# Substitutions in a minibinder against a bacterial transketolase-like domain

A lone cysteine sits in a helix of this binding site, on a surface that mixes methionines and other hydrophobic residues with polar and charged ones. The target is a bacterial transketolase-like pyrimidine-binding domain-containing protein, and the binder is a 74-residue minibinder.

Target sequence: MRNAFSKTLTRLAKQNKNLILLTGDLGYTVFEDFLKTHPHRFINMGVAEANMMGVACGLSMQGFIPVVYSIATFATMRGFEQIRTDICVHNANVKIVGTGGGLSYGHAGSTHHALEDIAIMRCLPNMTIICPSDPVQAEMVTEQMIIHKGPVYLRLGKRGEPVIYKKTSKFKIGKGIVLRNGKKAAIIATGNLVHNALLSSTKLEGYGINLTVIDMPTVKPLDKKLVLQLVQRHEFIFTLEEHSIIGGLGSAVAEVIAENPIKKILYFHRFGIPDIFIAKAGSQEFLRKKYNLTPEKISRNIIKLINV

Starting binder: GEEDMEEIERIIREHVRDPELAEELVRAARRAESVQEMARALAEAQRRSGQGSIEFFRAMGRVFRIFFRMLERQ

The predicted pose of the binder on its target:
Amino acid sequence: MRNAFSKTLTRLAKQNKNLILLTGDLGYTVFEDFLKTHPHRFINMGVAEANMMGVACGLSMQGFIPVVYSIATFATMRGFEQIRTDICVHNANVKIVGTGGGLSYGHAGSTHHALEDIAIMRCLPNMTIICPSDPVQAEMVTEQMIIHKGPVYLRLGKRGEPVIYKKTSKFKIGKGIVLRNGKKAAIIATGNLVHNALLSSTKLEGYGINLTVIDMPTVKPLDKKLVLQLVQRHEFIFTLEEHSIIGGLGSAVAEVIAENPIKKILYFHRFGIPDIFIAKAGSQEFLRKKYNLTPEKISRNIIKLINV
Amino acid sequence: GEEDMEEIERIIREHVRDPELAEELVRAARRAESVQEMARALAEAQRRSGQGSIEFFRAMGRVFRIFFRMLERQ
Repeated sequence: MRNAFSKTLTRLAKQNKNLILLTGDLGYTVFEDFLKTHPHRFINMGVAEANMMGVACGLSMQGFIPVVYSIATFATMRGFEQIRTDICVHNANVKIVGTGGGLSYGHAGSTHHALEDIAIMRCLPNMTIICPSDPVQAEMVTEQMIIHKGPVYLRLGKRGEPVIYKKTSKFKIGKGIVLRNGKKAAIIATGNLVHNALLSSTKLEGYGINLTVIDMPTVKPLDKKLVLQLVQRHEFIFTLEEHSIIGGLGSAVAEVIAENPIKKILYFHRFGIPDIFIAKAGSQEFLRKKYNLTPEKISRNIIKLINV
Repeated sequence: GEEDMEEIERIIREHVRDPELAEELVRAARRAESVQEMARALAEAQRRSGQGSIEFFRAMGRVFRIFFRMLERQ
């Protein structure tokens, strides 16, 4: 996703002279072509520059479209006060891009595990939160993010994500995408675990379970209409995210379910990281296995939960 | 040009409450040779001023836009 974002942004900056890229002493290798093509529109703010968000806010008020890029934990946590009070209070047209969301930096340890970033950004008024699932969708999301008026948090993986979408696919902010139609059970997934939801649905076919699979790239504003349609048509609703089960996609879906009383028995379960700090560093795949986020583990748990 | 720098100086002196900090930012703006240097000078002044009004942010953004225009015209 990271390289697709960089290539797309470089192309868009050719067409839009107001596009400014700010980094926290990161991404100079990723943005090499941006630097060559747009040398005056790439600003390295340094890692110690905690008020990068304040500068971005001021730029946006002069018609620039500032894109702030850093590691997801740093982009959301180091400048949170400025994101809240400078950007969100003023509905400033600032785009905040976090790379390596979830467990993408697995070996770097807990300081680089972005497991709370969606939660803290979701509570901010005016914030739009988008988690693309593959490099093709990352291109479409980047295009729509630059057109969109107001603050956006774009949560990217790292690299090597499986391709789900075609270049002819469509993306709209605030709309979920039905990847598979099924019966009885649905899974709503976001970001870099959408592919695992699809693989889980394939495994479940062998057990006679036809899982509905939803890609929900926009976590805020959530596609509440689609969620309510899924609730009406299914007995089981699952969510899947590479994030804490607290405050993310699963919480957003749970809020919709709770605030719209249903006249049926509904089972709801969140797949994600439990309310813990991950004590041991390991590869993304190792940690996904440990916390039941692999297709094998997801499908096995769904069989168990449905057959109770 | 010089007209643009004079406008930058007026905006800084009008909107930065602390006169000593305003003059530091004016000197930094005159020395700045890149958008990076100007952005870092603005960030430091914003941090030290404690100012956070919409008018202040708009003014600092206008300083950057004028400076950016100066560099493009080189």

All structures and effects described here are computed, and none has been confirmed by experiment. Each mutant is made from the baseline, the best design so far, and compared with it.

## 1. p.Ala43Gly

Would p.Ala43Gly, in binder helix 3, hurt how this binder sticks to the target?

Prediction: No, it should help a great deal. Ala43 rests against target Asn51, whereas glycine only grazes Asn51 and Val55. New contacts appear elsewhere: binder Arg40 meets target Met45, binder Arg47 hydrogen-bonds to target Asn51, and the backbone of binder Gly52 bonds to target His90. Binder Phe68 loses touch with target Phe64. Removing the methyl group probably lets the helix settle closer. Gly43 enters the baseline.

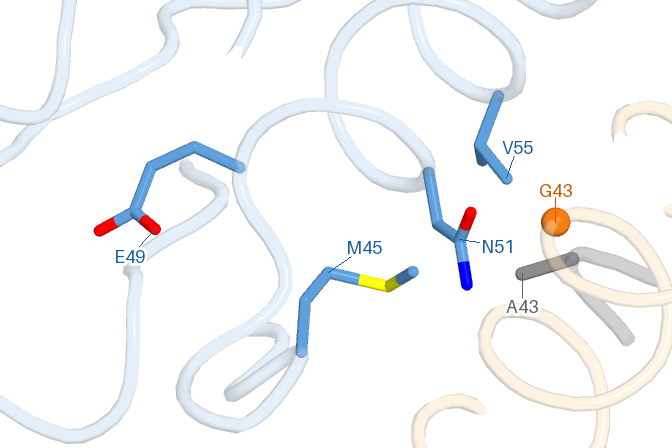
The p.Ala43Gly substitution near target Met45, Asn51 and Val55, with the old side chain gray, the new residue orange and target residues blue. Throughout, dashed lines are the polar contacts of just the one model drawn; the discussion ignores those that don't recur across predictions.

## 2. p.Phe64Val

How does p.Phe64Val, in binder helix 4, alter the interaction with the target?

Prediction: The interaction is expected to be greatly diminished. The binder's phenylalanine lies in a hydrophobic patch formed by target Ile20, Ile43, Leu59 and Phe64. The valine mutant cannot be placed reliably, so its contacts are unknown, but a short, branched side chain probably cannot span that patch. Phenylalanine stays.

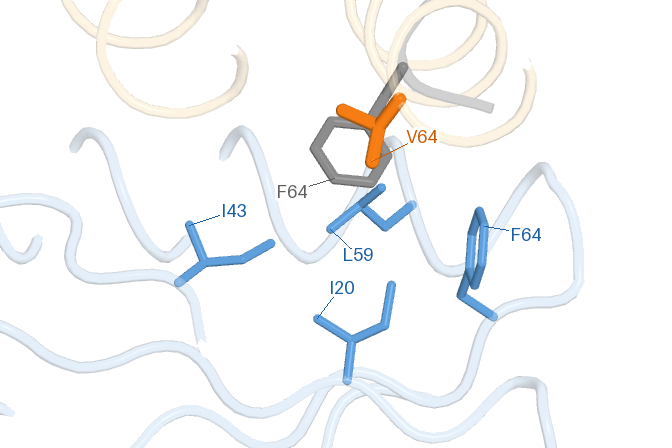
The p.Phe64Val substitution with target Ile20, Ile43, Leu59 and Phe64.

## 3. p.Gly43Met

Does p.Gly43Met, in binder helix 3, improve complementarity at the interface?

Prediction: No, modelled binding worsens sharply. Methionine presses against target Met45 and Asn51, but binder Arg40 loses its contacts with target Asn44 and Met45, and binder Arg47 loses its hydrogen bond to Asn51. The added bulk seems to prop the helix away from the surface. Gly43 stays.

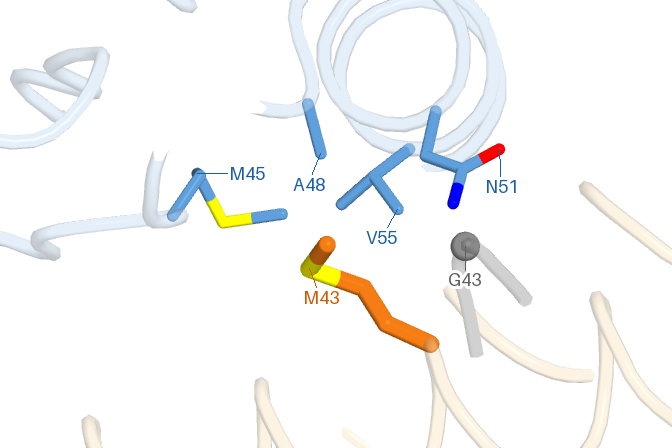
The p.Gly43Met substitution with target Met45, Ala48, Asn51 and Val55.

## 4. p.Arg40Asn

Would p.Arg40Asn, in helix 3, hurt the binder's grip on the target?

Prediction: Yes, it is expected to weaken binding. Arg40 hydrogen-bonds to the backbone of target Asn44 and lies against Met45. Asparagine, apparently too short, only brushes them. Binder Gln36 also leaves target Ile43, and binder Arg47 and Arg65 lose their respective hydrogen bonds to target Asn51 and Asn18. Arg40 is kept.

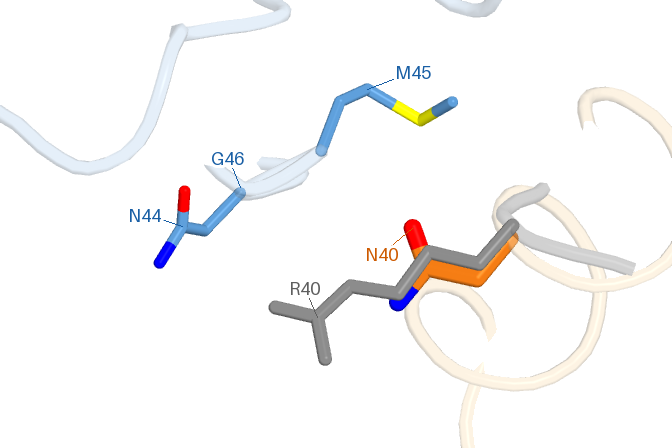
The p.Arg40Asn substitution with target Asn44, Met45 and Gly46.

## 5. p.Arg65Phe

Does the helix 4 mutant p.Arg65Phe bind more tightly than the baseline?

Prediction: No, computed binding is far weaker. Arg65 touches target Phe64 and hydrogen-bonds to target Asn18 and the Gln62 backbone. Phenylalanine keeps only the Phe64 contact, while the binder's own Phe64 loses touch with that target ring. A rigid aromatic group here may disturb the neighbouring hydrophobic packing. The baseline stands.

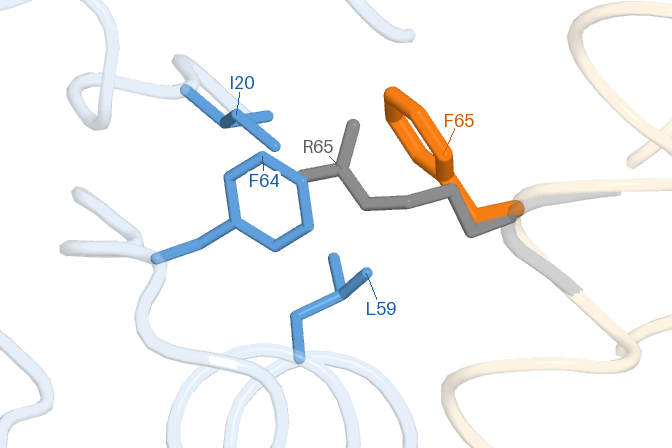
The p.Arg65Phe substitution with target Ile20, Leu59 and Phe64, the old binder overlaid on the new pose.

## 6. p.Ala39Tyr

Would p.Ala39Tyr, in binder helix 3, hurt how the two proteins stick together?

Prediction: Yes, it is predicted to hurt badly. Ala39 sits against target Ile43, and no trustworthy arrangement of the complex emerges with tyrosine. A space that suits a methyl group probably cannot hold a phenol ring. Alanine stays.

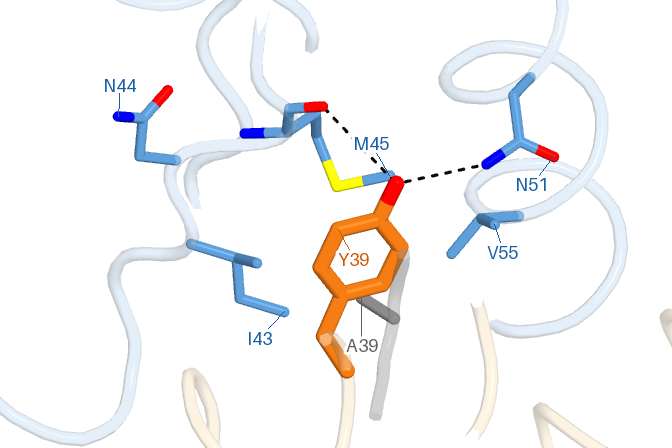
The p.Ala39Tyr substitution with target Ile43, Asn44, Met45, Asn51 and Val55.

## 7. p.Gly43Ser

What does p.Gly43Ser, in binder helix 3, do to the interaction?

Prediction: The modelled interaction is much diminished. Serine leans on target Asn51, and the hydrogen bond from binder Arg47 to that residue disappears. Alanine, methionine and serine all fare far worse than glycine, which suggests that even a small side chain, polar or not, crowds this spot. Gly43 is retained.

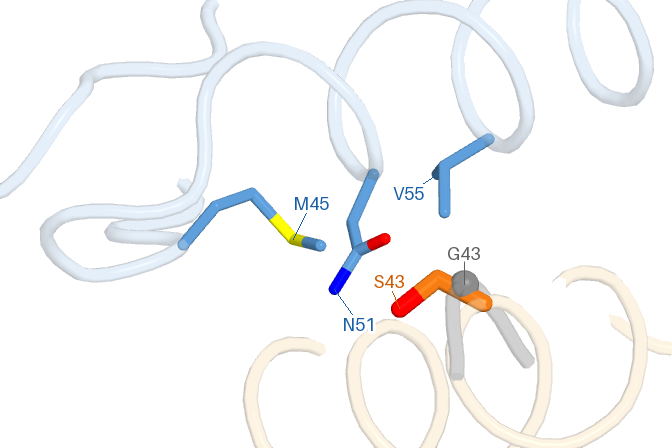
The p.Gly43Ser substitution with target Met45, Asn51 and Val55.

## 8. p.Phe68Ile

Does p.Phe68Ile, in binder helix 4, improve the fit to the target?

Prediction: No, predicted binding worsens. Phe68 lies against target His40 and Arg41, while isoleucine contacts target Phe64 instead, leaving His40 to binder Leu71. In helix 3, Gln36 parts from target Ile43, and Arg40 and Arg47 lose their hydrogen bonds to the target. The broad ring may help seat both helices. Phe68 stays.

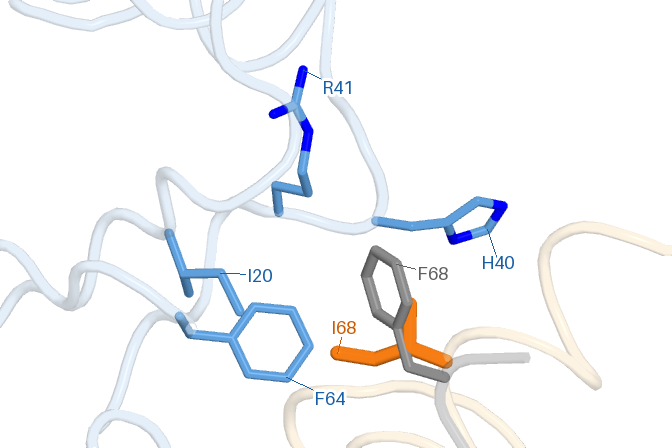
The p.Phe68Ile substitution with target Ile20, His40, Arg41 and Phe64.

## 9. p.Phe57Leu

Would p.Phe57Leu, in helix 4, loosen the binder's grip?

Prediction: No, binding should hold about steady. Phe57 covers target Gly54, Cys57, Gly58, Asp86 and His90, whereas leucine touches Met61 and Asp86. Binder Arg47 and Gly52 lose their hydrogen bonds to the target, while binder Phe68 regains target Phe64. The contacts do not readily explain why these losses cost so little. The baseline keeps Phe57.

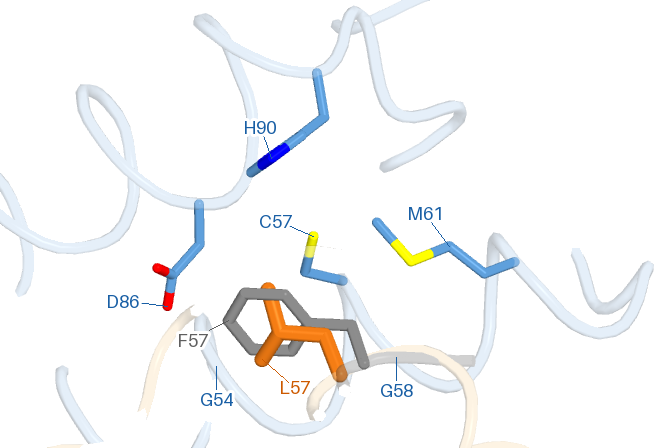
The p.Phe57Leu substitution with target Gly54, Cys57, Gly58, Met61, Asp86 and His90.

## 10. p.Gly52Arg

Does p.Gly52Arg, in the loop between binder helices 3 and 4, give tighter binding than the baseline?

Prediction: Yes, binding is predicted to be far tighter. Glycine offers only a backbone hydrogen bond to target His90. Arginine preserves it, forms salt bridges with target Glu81 and Asp86, and rests against Thr85. The gain probably comes from bringing a positive charge to this acidic pair while leaving other contacts intact. Arg52 joins Gly43 in the baseline.

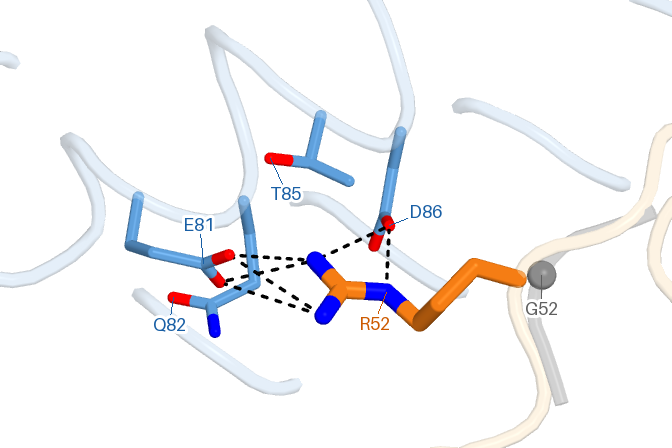
The p.Gly52Arg substitution with target Glu81, Gln82, Thr85 and Asp86.

## 11. p.Glu44Thr

Would p.Glu44Thr, in binder helix 3, hurt attachment to the target?

Prediction: No, little effect is expected. Glu44 hydrogen-bonds to target Asn51, which threonine scarcely reaches. That bond may be dispensable because binder Arg47 also engages Asn51. Glu44 remains.

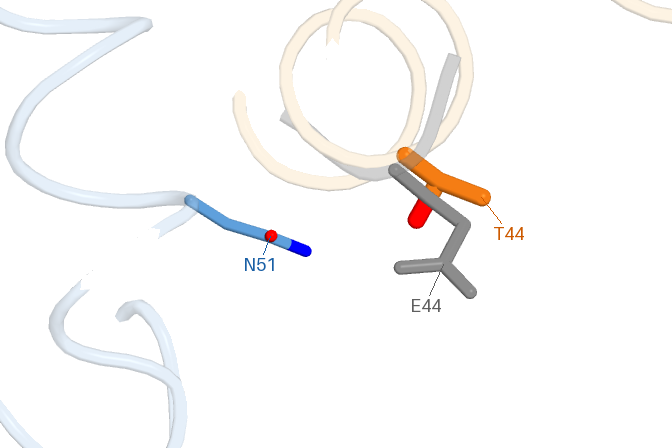
The p.Glu44Thr substitution with target Asn51.

## 12. p.Val35Gln

How does p.Val35Gln, in binder helix 3, affect the interaction?

Prediction: It leaves the computed interaction essentially unaltered. Valine touches target His40 and Ile43, and glutamine keeps only His40. Binder Ala39 and Phe64 still cover Ile43, which may explain the tolerance. Val35 is kept.

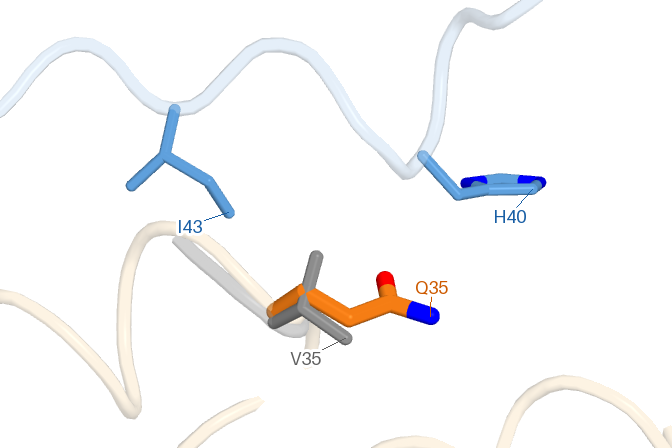
The p.Val35Gln substitution with target His40 and Ile43.

## 13. p.Arg65Ser

Does p.Arg65Ser, in binder helix 4, improve complementarity with the target?

Prediction: No, modelled binding is about the same. Serine touches target Gln62 but gives up both of arginine's hydrogen bonds and its contact with target Phe64. Binder Val35 also slips off target His40. Those bonds thus appear dispensable, suggesting that the penalty in mutant 5, although on an earlier baseline, comes from the added ring. Arg65 stays.

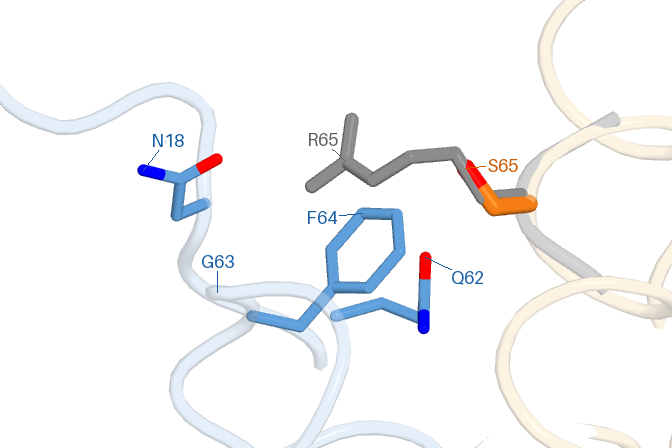
The p.Arg65Ser substitution with target Asn18, Gln62, Gly63 and Phe64.

## 14. p.Arg47Lys

Would p.Arg47Lys, in helix 3, weaken the binder's hold?

Prediction: No, predicted binding holds roughly steady. Lysine lies against target Asn51 as arginine does, but without the hydrogen bond. A long, positively charged side chain seems sufficient, so losing this bond is unlikely by itself to explain the earlier setbacks. Arg47 remains.

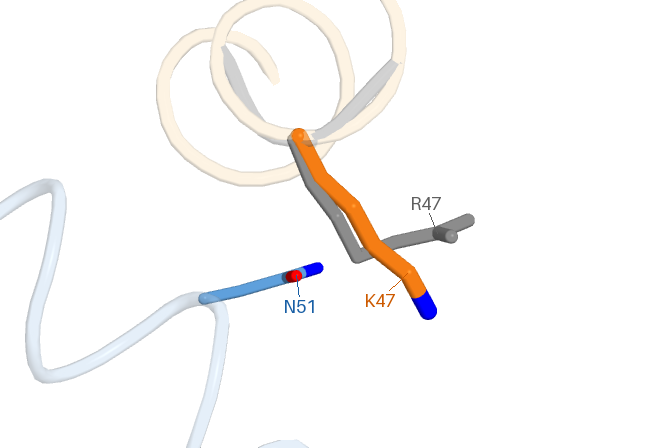
The p.Arg47Lys substitution with target Asn51.

## 15. p.Ile54Arg

Does the helix 4 mutant p.Ile54Arg bind the target more tightly than the baseline?

Prediction: Yes, it is expected to bind more tightly. Ile54 touches only target Met61. Arginine keeps that contact, extends along target His90 and hydrogen-bonds to its backbone. Its aliphatic stem plausibly stands in for isoleucine while its tip adds a polar anchor. Arg54 is carried forward.

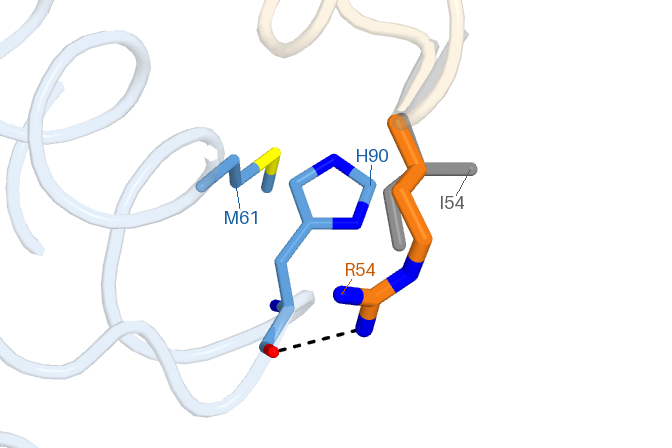
The p.Ile54Arg substitution with target Met61 and His90.

## What the predictions favor

The best design overall is p.Ala43Gly/p.Gly52Arg/p.Ile54Arg. It ranks far above the start, and its interface is predicted with confidence.

Final binder: GEEDMEEIERIIREHVRDPELAEELVRAARRAESVQEMARALGEAQRRSGQRSREFFRAMGRVFRIFFRMLERQ

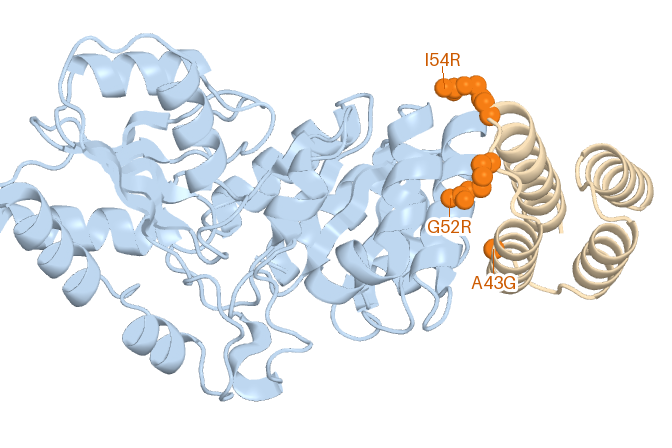
The whole final complex, with the target pale blue, the binder pale orange and the side chains that differ from the start as orange spheres.

The predictions favor a binder whose helix 3 lies close to the target, with glycine at 43, a small residue such as alanine at 39, and arginine at 40 reaching the backbone of target Asn44. On helix 4, they favor phenylalanine at 64 for the target's hydrophobic patch around Ile43 and Leu59, and at 68 beside target His40 and Arg41. Arginine is preferred at binder position 52, pairing with target Glu81 and Asp86, and at 54, spanning target Met61 and His90.

The binder tolerates Gln35, Thr44, Lys47, Leu57 and Ser65 individually, with no clear predicted gain. The substitutions to avoid are those that add a side chain at 43, put a bulky ring at 39 or 65, shorten Arg40, or trade the rings at 64 and 68 for smaller branched side chains.